# Tuning an antibody Fv against a bacterial GTP-binding protein

The target was a bacterial GTP-binding protein, or possibly one domain of it. The site was a largely helical surface mixing charged and aromatic side chains.

Target sequence: MIQKHILTEEFPEFAEKIHTLKVEDAHFKKLFDEFDELDHEIYRIESDAEPAADETLNDLRVKRVHLKDGIYQYLTSK

Starting Fv: VH: EVQLVESGGGLVQPGGSLRLSCAASGFTLSSYEMHWVRQAPGKGLEWVAYILPSIGITYYADSVKGRFTISADTSKNTAYLQMNSLRAEDTAVYYCARADYDSSGDDYVYFYMAYWGQGTLVTVSS VL: DIQMTQSPSSLSASVGDRVTITCRASQSINDKLAWYQQKPGKAPKLLIYSASSLASGVPSRFSGSRSGTDFTLTISSLQPEDFATYYCQQDYLSRLTFGQGTKVEIK

Predicted starting complex, target first:
Amino acid sequence: MIQKHILTEEFPEFAEKIHTLKVEDAHFKKLFDEFDELDHEIYRIESDAEPAADETLNDLRVKRVHLKDGIYQYLTSK
Amino acid sequence: EVQLVESGGGLVQPGGSLRLSCAASGFTLSSYEMHWVRQAPGKGLEWVAYILPSIGITYYADSVKGRFTISADTSKNTAYLQMNSLRAEDTAVYYCARADYDSSGDDYVYFYMAYWGQGTLVTVSS
Amino acid sequence: DIQMTQSPSSLSASVGDRVTITCRASQSINDKLAWYQQKPGKAPKLLIYSASSLASGVPSRFSGSRSGTDFTLTISSLQPEDFATYYCQQDYLSRLTFGQGTKVEIK
Repeated sequence: MIQKHILTEEFPEFAEKIHTLKVEDAHFKKLFDEFDELDHEIYRIESDAEPAADETLNDLRVKRVHLKDGIYQYLTSK
Repeated sequence: EVQLVESGGGLVQPGGSLRLSCAASGFTLSSYEMHWVRQAPGKGLEWVAYILPSIGITYYADSVKGRFTISADTSKNTAYLQMNSLRAEDTAVYYCARADYDSSGDDYVYFYMAYWGQGTLVTVSS
Repeated sequence: DIQMTQSPSSLSASVGDRVTITCRASQSINDKLAWYQQKPGKAPKLLIYSASSLASGVPSRFSGSRSGTDFTLTISSLQPEDFATYYCQQDYLSRLTFGQGTKVEIK
């Protein structure tokens, strides 16, 4: 199933912290925006609104995983 | 008033280790991205790593991941780069830099390396 | 990783010349590009951030612009202190990369 990866749904236990950090922390805001942009690009390719080679899509999915891991590290620290 | 001073460079054999220090003054290090950028002799700039000390989050270039560790001691206002398993291709001048950001335009935040130290030379040679 | 292709690798120019240096990103990076100047034996110095914003204390003869994935640094009238190497740098996904540099030399 094709679906968008919304950070508050990926990390429901951190939904309130995500909202707060997005507003209050410039570095978190940077990571949040980059995740959102990357996820939107993947969604367009998976839904056939934008053509791409399979290896391009796989590279983007790998980048999304790494970015999500960094965001999780941010959320679980202090 | 902002100053960054690197130290700890020197000559080391391949496979050896070295720890670089970046002493900060004129600001409190904990709230800023602190970066290491290196430059091999006669070559261009290569980003190495950064840390956000307030959270302890770190990022590394693939060329150094697993061998280098960036850290900070906020009580000493100092960032560190521990370099292990050194190779000849790690020979470079190592700069530390403080990133600033701008969020005044729109919903986006832009980061850039506003302040740099003068660098410390690491030579990896048998 | 995002490749930054910088051109030319070197150029010769005279004082008063208009100089243009280009960086091309291998994918969209929005305006997440900075330009740095480096003189021999010195640390890099920030010139431009956010593709076109002039850093504090940088002379107005320096300017930056973007067209898609192509970024340009322009020096409107080259001065003696502008002979240096120039680097572009992107900061997308916390994986920073620099262009290979452009050396600006005295003609």

All structures, and all judgments of whether binding rose or fell, were computed rather than measured. Binder residues are marked HC (heavy chain) or LC (light chain) and numbered sequentially along each chain; unmarked residues are the target's.

Initially, HC loops covered A26, H27, K29 and Y74, HC E33 and LC D91 formed salt bridges with K30, and LC L93 lay against E34.

## HC Y to W at position 50, Y to K at position 108

HC Y50 only grazed K30, and HC Y108 grazed D33 and E37. All told, this candidate was predicted to bind more strongly, and both substitutions were carried forward. HC W50 remained peripheral, whereas HC K108 formed a salt bridge with E37. Complementing that acidic patch was the likelier benefit.

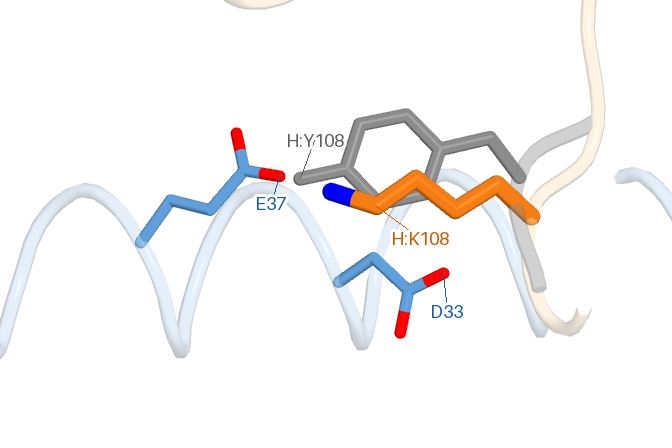
HC Y to K at position 108 near D33 and E37, with the old side chain gray, the new orange and target residues blue. The close-ups each come from a single predicted structure, whose polar contacts are dashed; some don't hold up in repeat predictions, and the text doesn't count them.

## HC W to Y at position 50; LC Q to L at position 27, K to Y at position 32

HC W50 skimmed K30, LC Q27 had no steady partner, and LC K32 paired with E34. The computed verdict was improved binding, making this the best design so far. The restored HC Y50 packed against H27, and LC L27 reached K63. LC Y32 lay across K30, E34 and E37, hydrogen-bonding to E37. Broader packing plausibly outweighed the lost salt bridges, including that between HC E33 and K30.

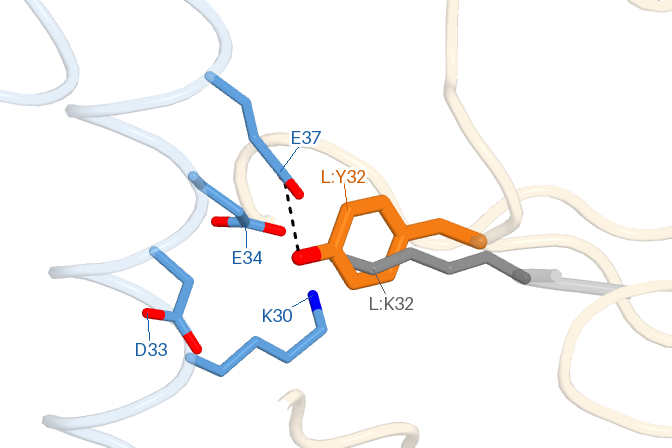
LC K to Y at position 32, beside K30, D33, E34 and E37.

## HC L to P at position 52; LC L to N at position 27, L to Q at position 93

HC L52 touched H27 and Y74, LC L27 touched K63, and LC L93 contacted E34, L38 and K63. The predicted effect was much weaker binding than the best design so far. HC P52 lost Y74, LC N27 disengaged, and LC Q93 made only a hydrogen bond to the E34 backbone. Losing nonpolar packing probably hurt.

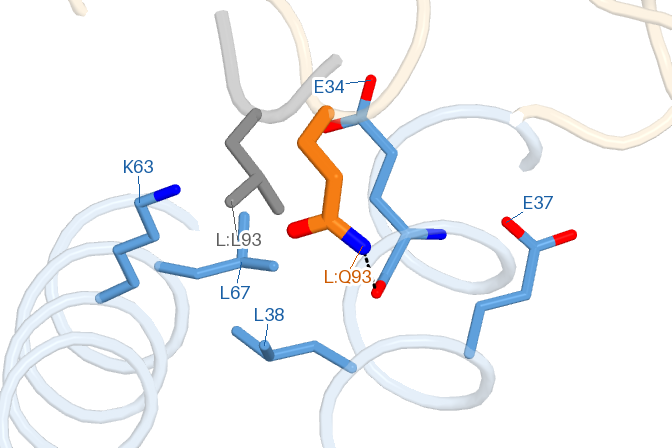
LC L to Q at position 93, near E34, L38 and K63.

## HC I to R at position 57, Y to V at position 59; LC Y to N at position 32

HC I57 rested on Q73 and Y74, HC Y59 brushed H27 and L31, and LC Y32 spanned K30, E34 and E37. Computed binding was far weaker. No reliable pose emerged, leaving the cause uncertain.

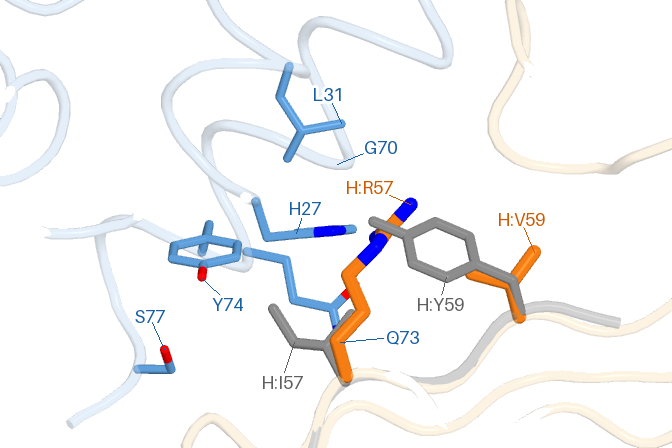
HC I to R at position 57 and Y to V at position 59, overlaid on the earlier pose near H27, Q73 and Y74.

## LC D to T at position 91, L to F at position 93

LC D91 held K30 through a salt bridge and backbone hydrogen bond; LC L93 contacted E34, L38 and K63. With these substitutions, predicted binding fell far below the best design so far. The complex could not be placed confidently, perhaps because threonine cannot balance the charge of K30.

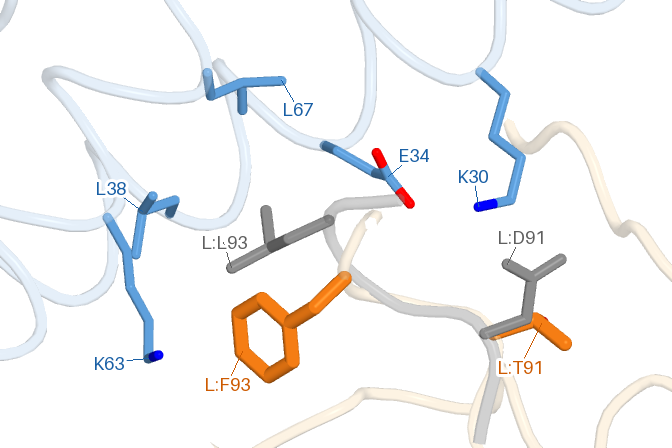
LC D to T at position 91 and L to F at position 93, overlaid on the earlier pose near K30, E34 and L38.

## HC L to P at position 52; LC Y to D at position 32, Y to F at position 92

HC L52 bridged H27 and Y74, and LC Y32 hydrogen-bonded to E37. LC Y92 packed on E34 and hydrogen-bonded to the L38 backbone. Overall, the candidate was predicted to bind far more weakly. LC D32 paired with K30 but sat near the like-charged E34, a probable penalty. LC F92 lost the hydrogen bond, and HC P52 again missed Y74.

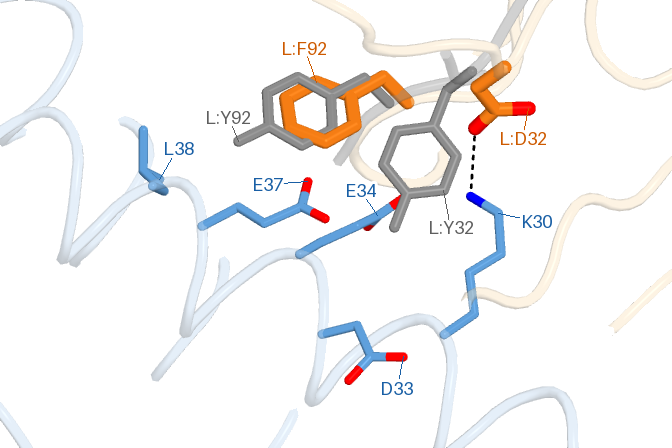
LC Y to D at position 32 and Y to F at position 92, near K30, E34 and L38.

## HC I to F at position 55, K to H at position 108; LC S to R at position 94

HC I55 touched Y74, HC K108 engaged D33 and E37, and LC S94 skimmed L31 and E34. The modelled verdict was sharply reduced binding. HC F55 kept Y74 and LC R94 packed against L31, but HC H108 retained only D33. E37 lost both its salt bridge and its hydrogen bond from LC Y32, likely the main cost.

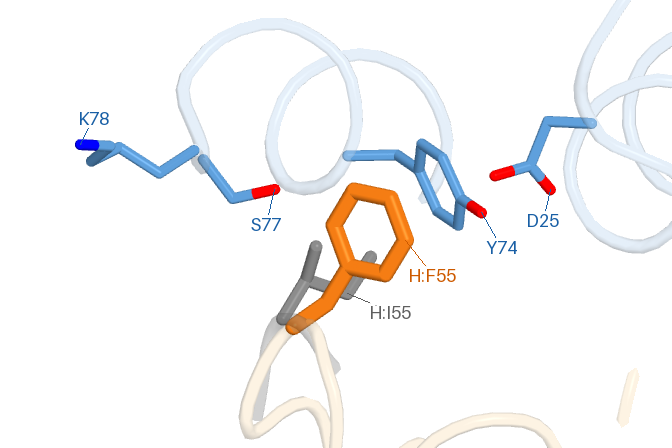
HC I to F at position 55, near D25 and Y74.

## HC I to L at position 55, Y to F at position 59, D to G at position 107

HC I55 contacted Y74, HC Y59 brushed H27 and L31, and HC D107 made a backbone hydrogen bond with K29. Predicted binding was reduced relative to the best design so far. The pose shifted: HC L55 moved to D25, and HC F59 met G70, Q73 and Y74. These contacts apparently did not make up for HC G107 and HC L52 losing their partners.

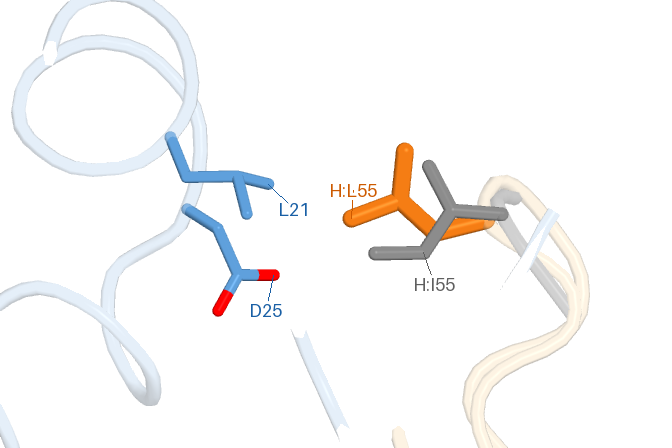
HC I to L at position 55 near L21 and D25, with the old binder overlaid on the new pose.

## HC Y to M at position 50, F to Y at position 111; LC Y to T at position 92

HC Y50 touched H27, HC F111 covered A26, H27 and K30, and LC Y92 engaged E34 and L38. The calculation gave much weaker binding. HC Y111 gained a hydrogen bond to the H27 backbone but lost A26, while HC M50 and LC T92 made only glancing contacts. Removing two aromatic rings probably loosened the fit.

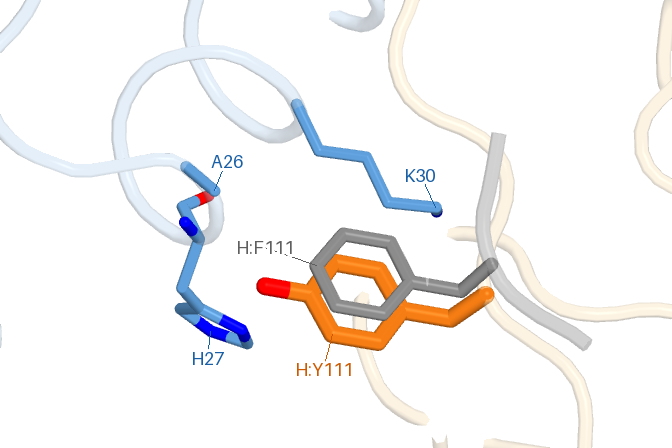
HC F to Y at position 111, beside A26, H27 and K30.

## HC L to G at position 52; LC D to S at position 91, Y to F at position 92

HC L52 packed against H27 and Y74, LC D91 paired with K30, and LC Y92 bonded to the L38 backbone. With these changes, predicted binding dropped steeply. No dependable pose was found; losing a nonpolar side chain, a charge and a hydroxyl together may explain why.

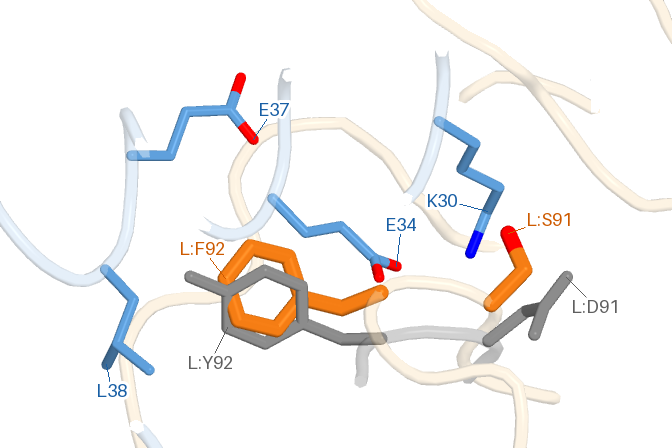
LC D to S at position 91 and Y to F at position 92, overlaid on the earlier pose near K30, E34 and L38.

## HC Y to F at position 59, D to G at position 107; LC D to I at position 91

HC Y59 skimmed H27 and L31, HC D107 bonded to K29, and LC D91 held K30. All told, this candidate was predicted to bind far more weakly, without a credible pose. Both HC substitutions had earlier allowed a shifted complex, casting suspicion on the loss of LC D91.

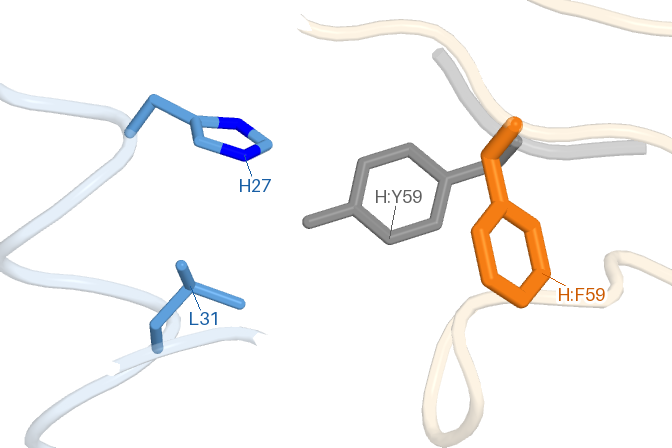
HC Y to F at position 59, overlaid on the earlier pose near H27 and L31.

## HC K to Y at position 108; LC Y to F at position 32

HC K108 formed a salt bridge with E37, and LC Y32 hydrogen-bonded to it. The computed verdict was greatly reduced binding, with no trustworthy pose. Removing the charge and the hydroxyl together plausibly left E37 poorly satisfied.

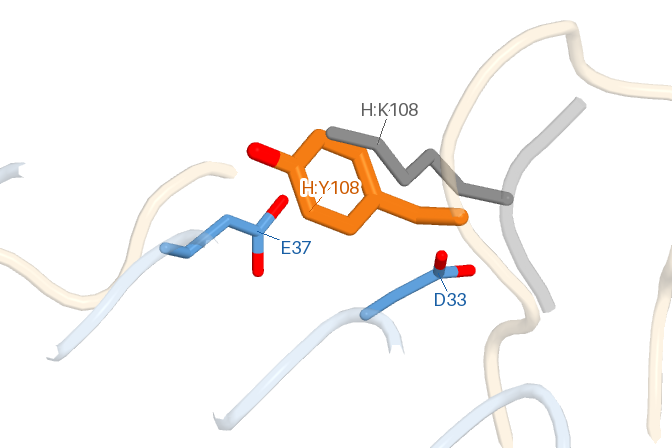
HC K to Y at position 108, overlaid on the earlier pose near D33 and E37.

## HC V to I at position 109; LC L to M at position 27, Y to H at position 92

HC V109 touched A26 and K29, LC L27 touched K63, and LC Y92 engaged E34 and L38. The predicted effect was a large loss of binding. LC M27 added L60 and LC H92 hydrogen-bonded to E34, but HC I109 lost A26 and the bond to the L38 backbone disappeared. These modest changes did not fully explain the drop.

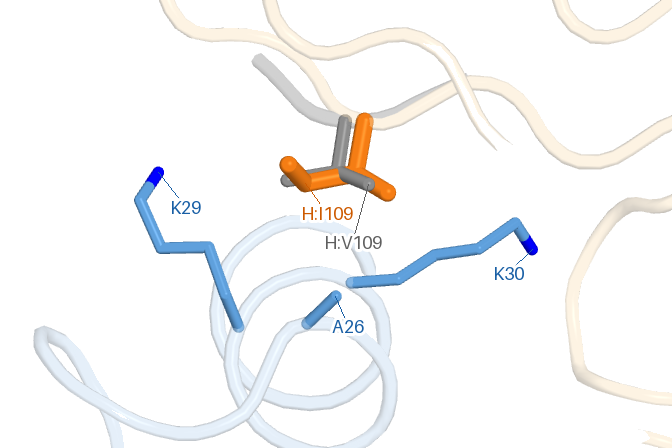
HC V to I at position 109, near A26, K29 and K30.

## HC Y to Q at position 59; LC Y to N at position 92

HC Y59 brushed H27 and L31, while LC Y92 contacted E34 and L38. Computed binding was much weaker. The pose shifted, and neither new side chain found a steady partner, suggesting that at least one ring had helped seat the Fv.

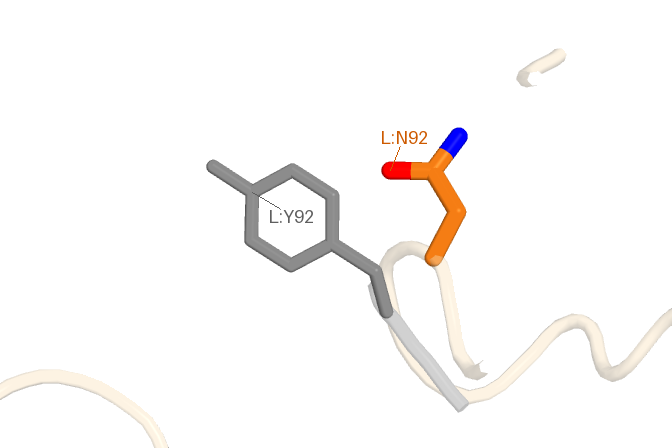
LC Y to N at position 92, with the old binder overlaid on the new pose and no target residue close enough to draw.

## HC V to W at position 109; LC Y to H at position 32

HC V109 lay against A26 and K29, and LC Y32 across K30, E34 and E37. With these substitutions, predicted binding was far below the best design so far. HC W109 kept both partners, but the pose shifted and LC H32 disengaged. Tryptophan's bulk or the missing tyrosine could have been responsible.

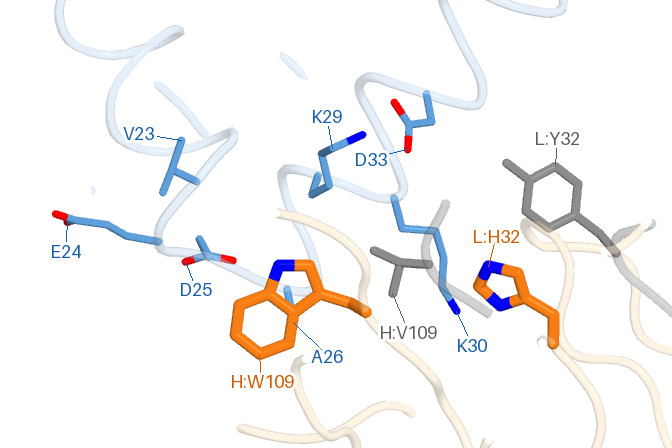
HC V to W at position 109 and LC Y to H at position 32, near A26, K29, K30 and D33.

## HC I to L at position 57; LC N to H at position 30, Y to W at position 92

HC I57 packed against Q73 and Y74, LC N30 grazed E37, and LC Y92 engaged E34 and L38. Overall, the candidate was predicted to bind much more weakly. LC H30 packed against E37, and LC W92 against E34 and L38, but the hydrogen bond to L38 vanished and HC L57 merely skimmed Q73. The added bulk apparently could not compensate.

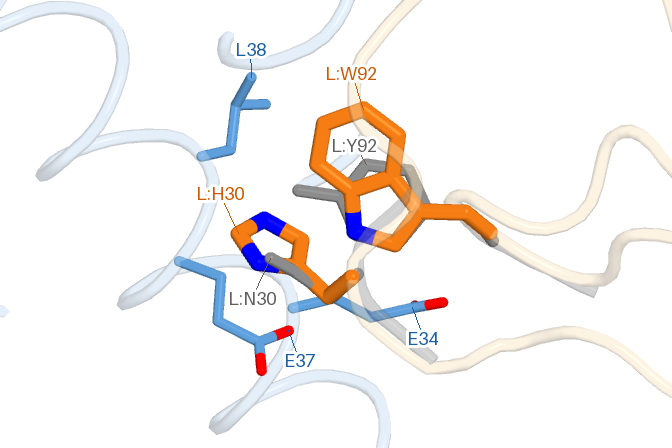
LC N to H at position 30 and Y to W at position 92, near E34, E37 and L38.

## What the target wants from a binder

The second candidate was best overall, with a confidently modelled interface and far stronger predicted binding than the start. It carried three net substitutions: HC Y to K at position 108, LC Q to L at position 27 and LC K to Y at position 32.

Final Fv: VH: EVQLVESGGGLVQPGGSLRLSCAASGFTLSSYEMHWVRQAPGKGLEWVAYILPSIGITYYADSVKGRFTISADTSKNTAYLQMNSLRAEDTAVYYCARADYDSSGDDKVYFYMAYWGQGTLVTVSS VL: DIQMTQSPSSLSASVGDRVTITCRASLSINDYLAWYQQKPGKAPKLLIYSASSLASGVPSRFSGSRSGTDFTLTISSLQPEDFATYYCQQDYLSRLTFGQGTKVEIK

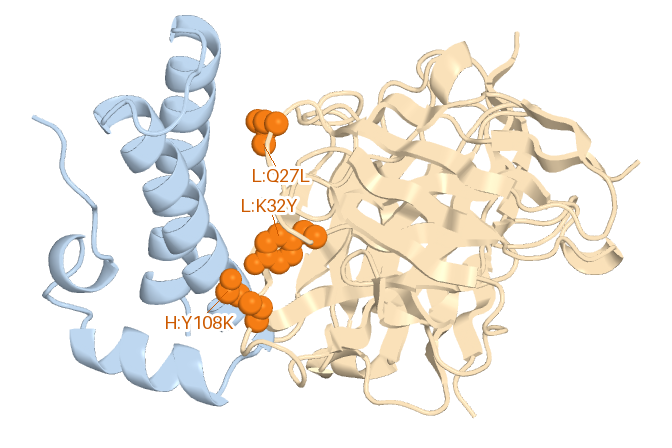
The final complex, with the target pale blue, the binder pale orange and side chains differing from the start as orange spheres.

Because substitutions always came in groups, individual roles remained inferences. The predictions favored matched charges along the central helix: aspartate at LC 91 for K30, and lysine at HC 108 for E37. They favored tyrosines at LC 32 and LC 92, combining packing around E34 with hydrogen bonds to E37 and the L38 backbone.

Around these, they favored retaining close nonpolar packing: HC Y50, HC L52, HC I55 and HC I57 over the H27 and Y74 patch, HC V109 and HC F111 against A26, and LC L27 and LC L93 toward K63. They disfavored removing either matched charge, placing an acid beside E34, shrinking the leucines or making them polar, and replacing either LC tyrosine, even with another aromatic ring.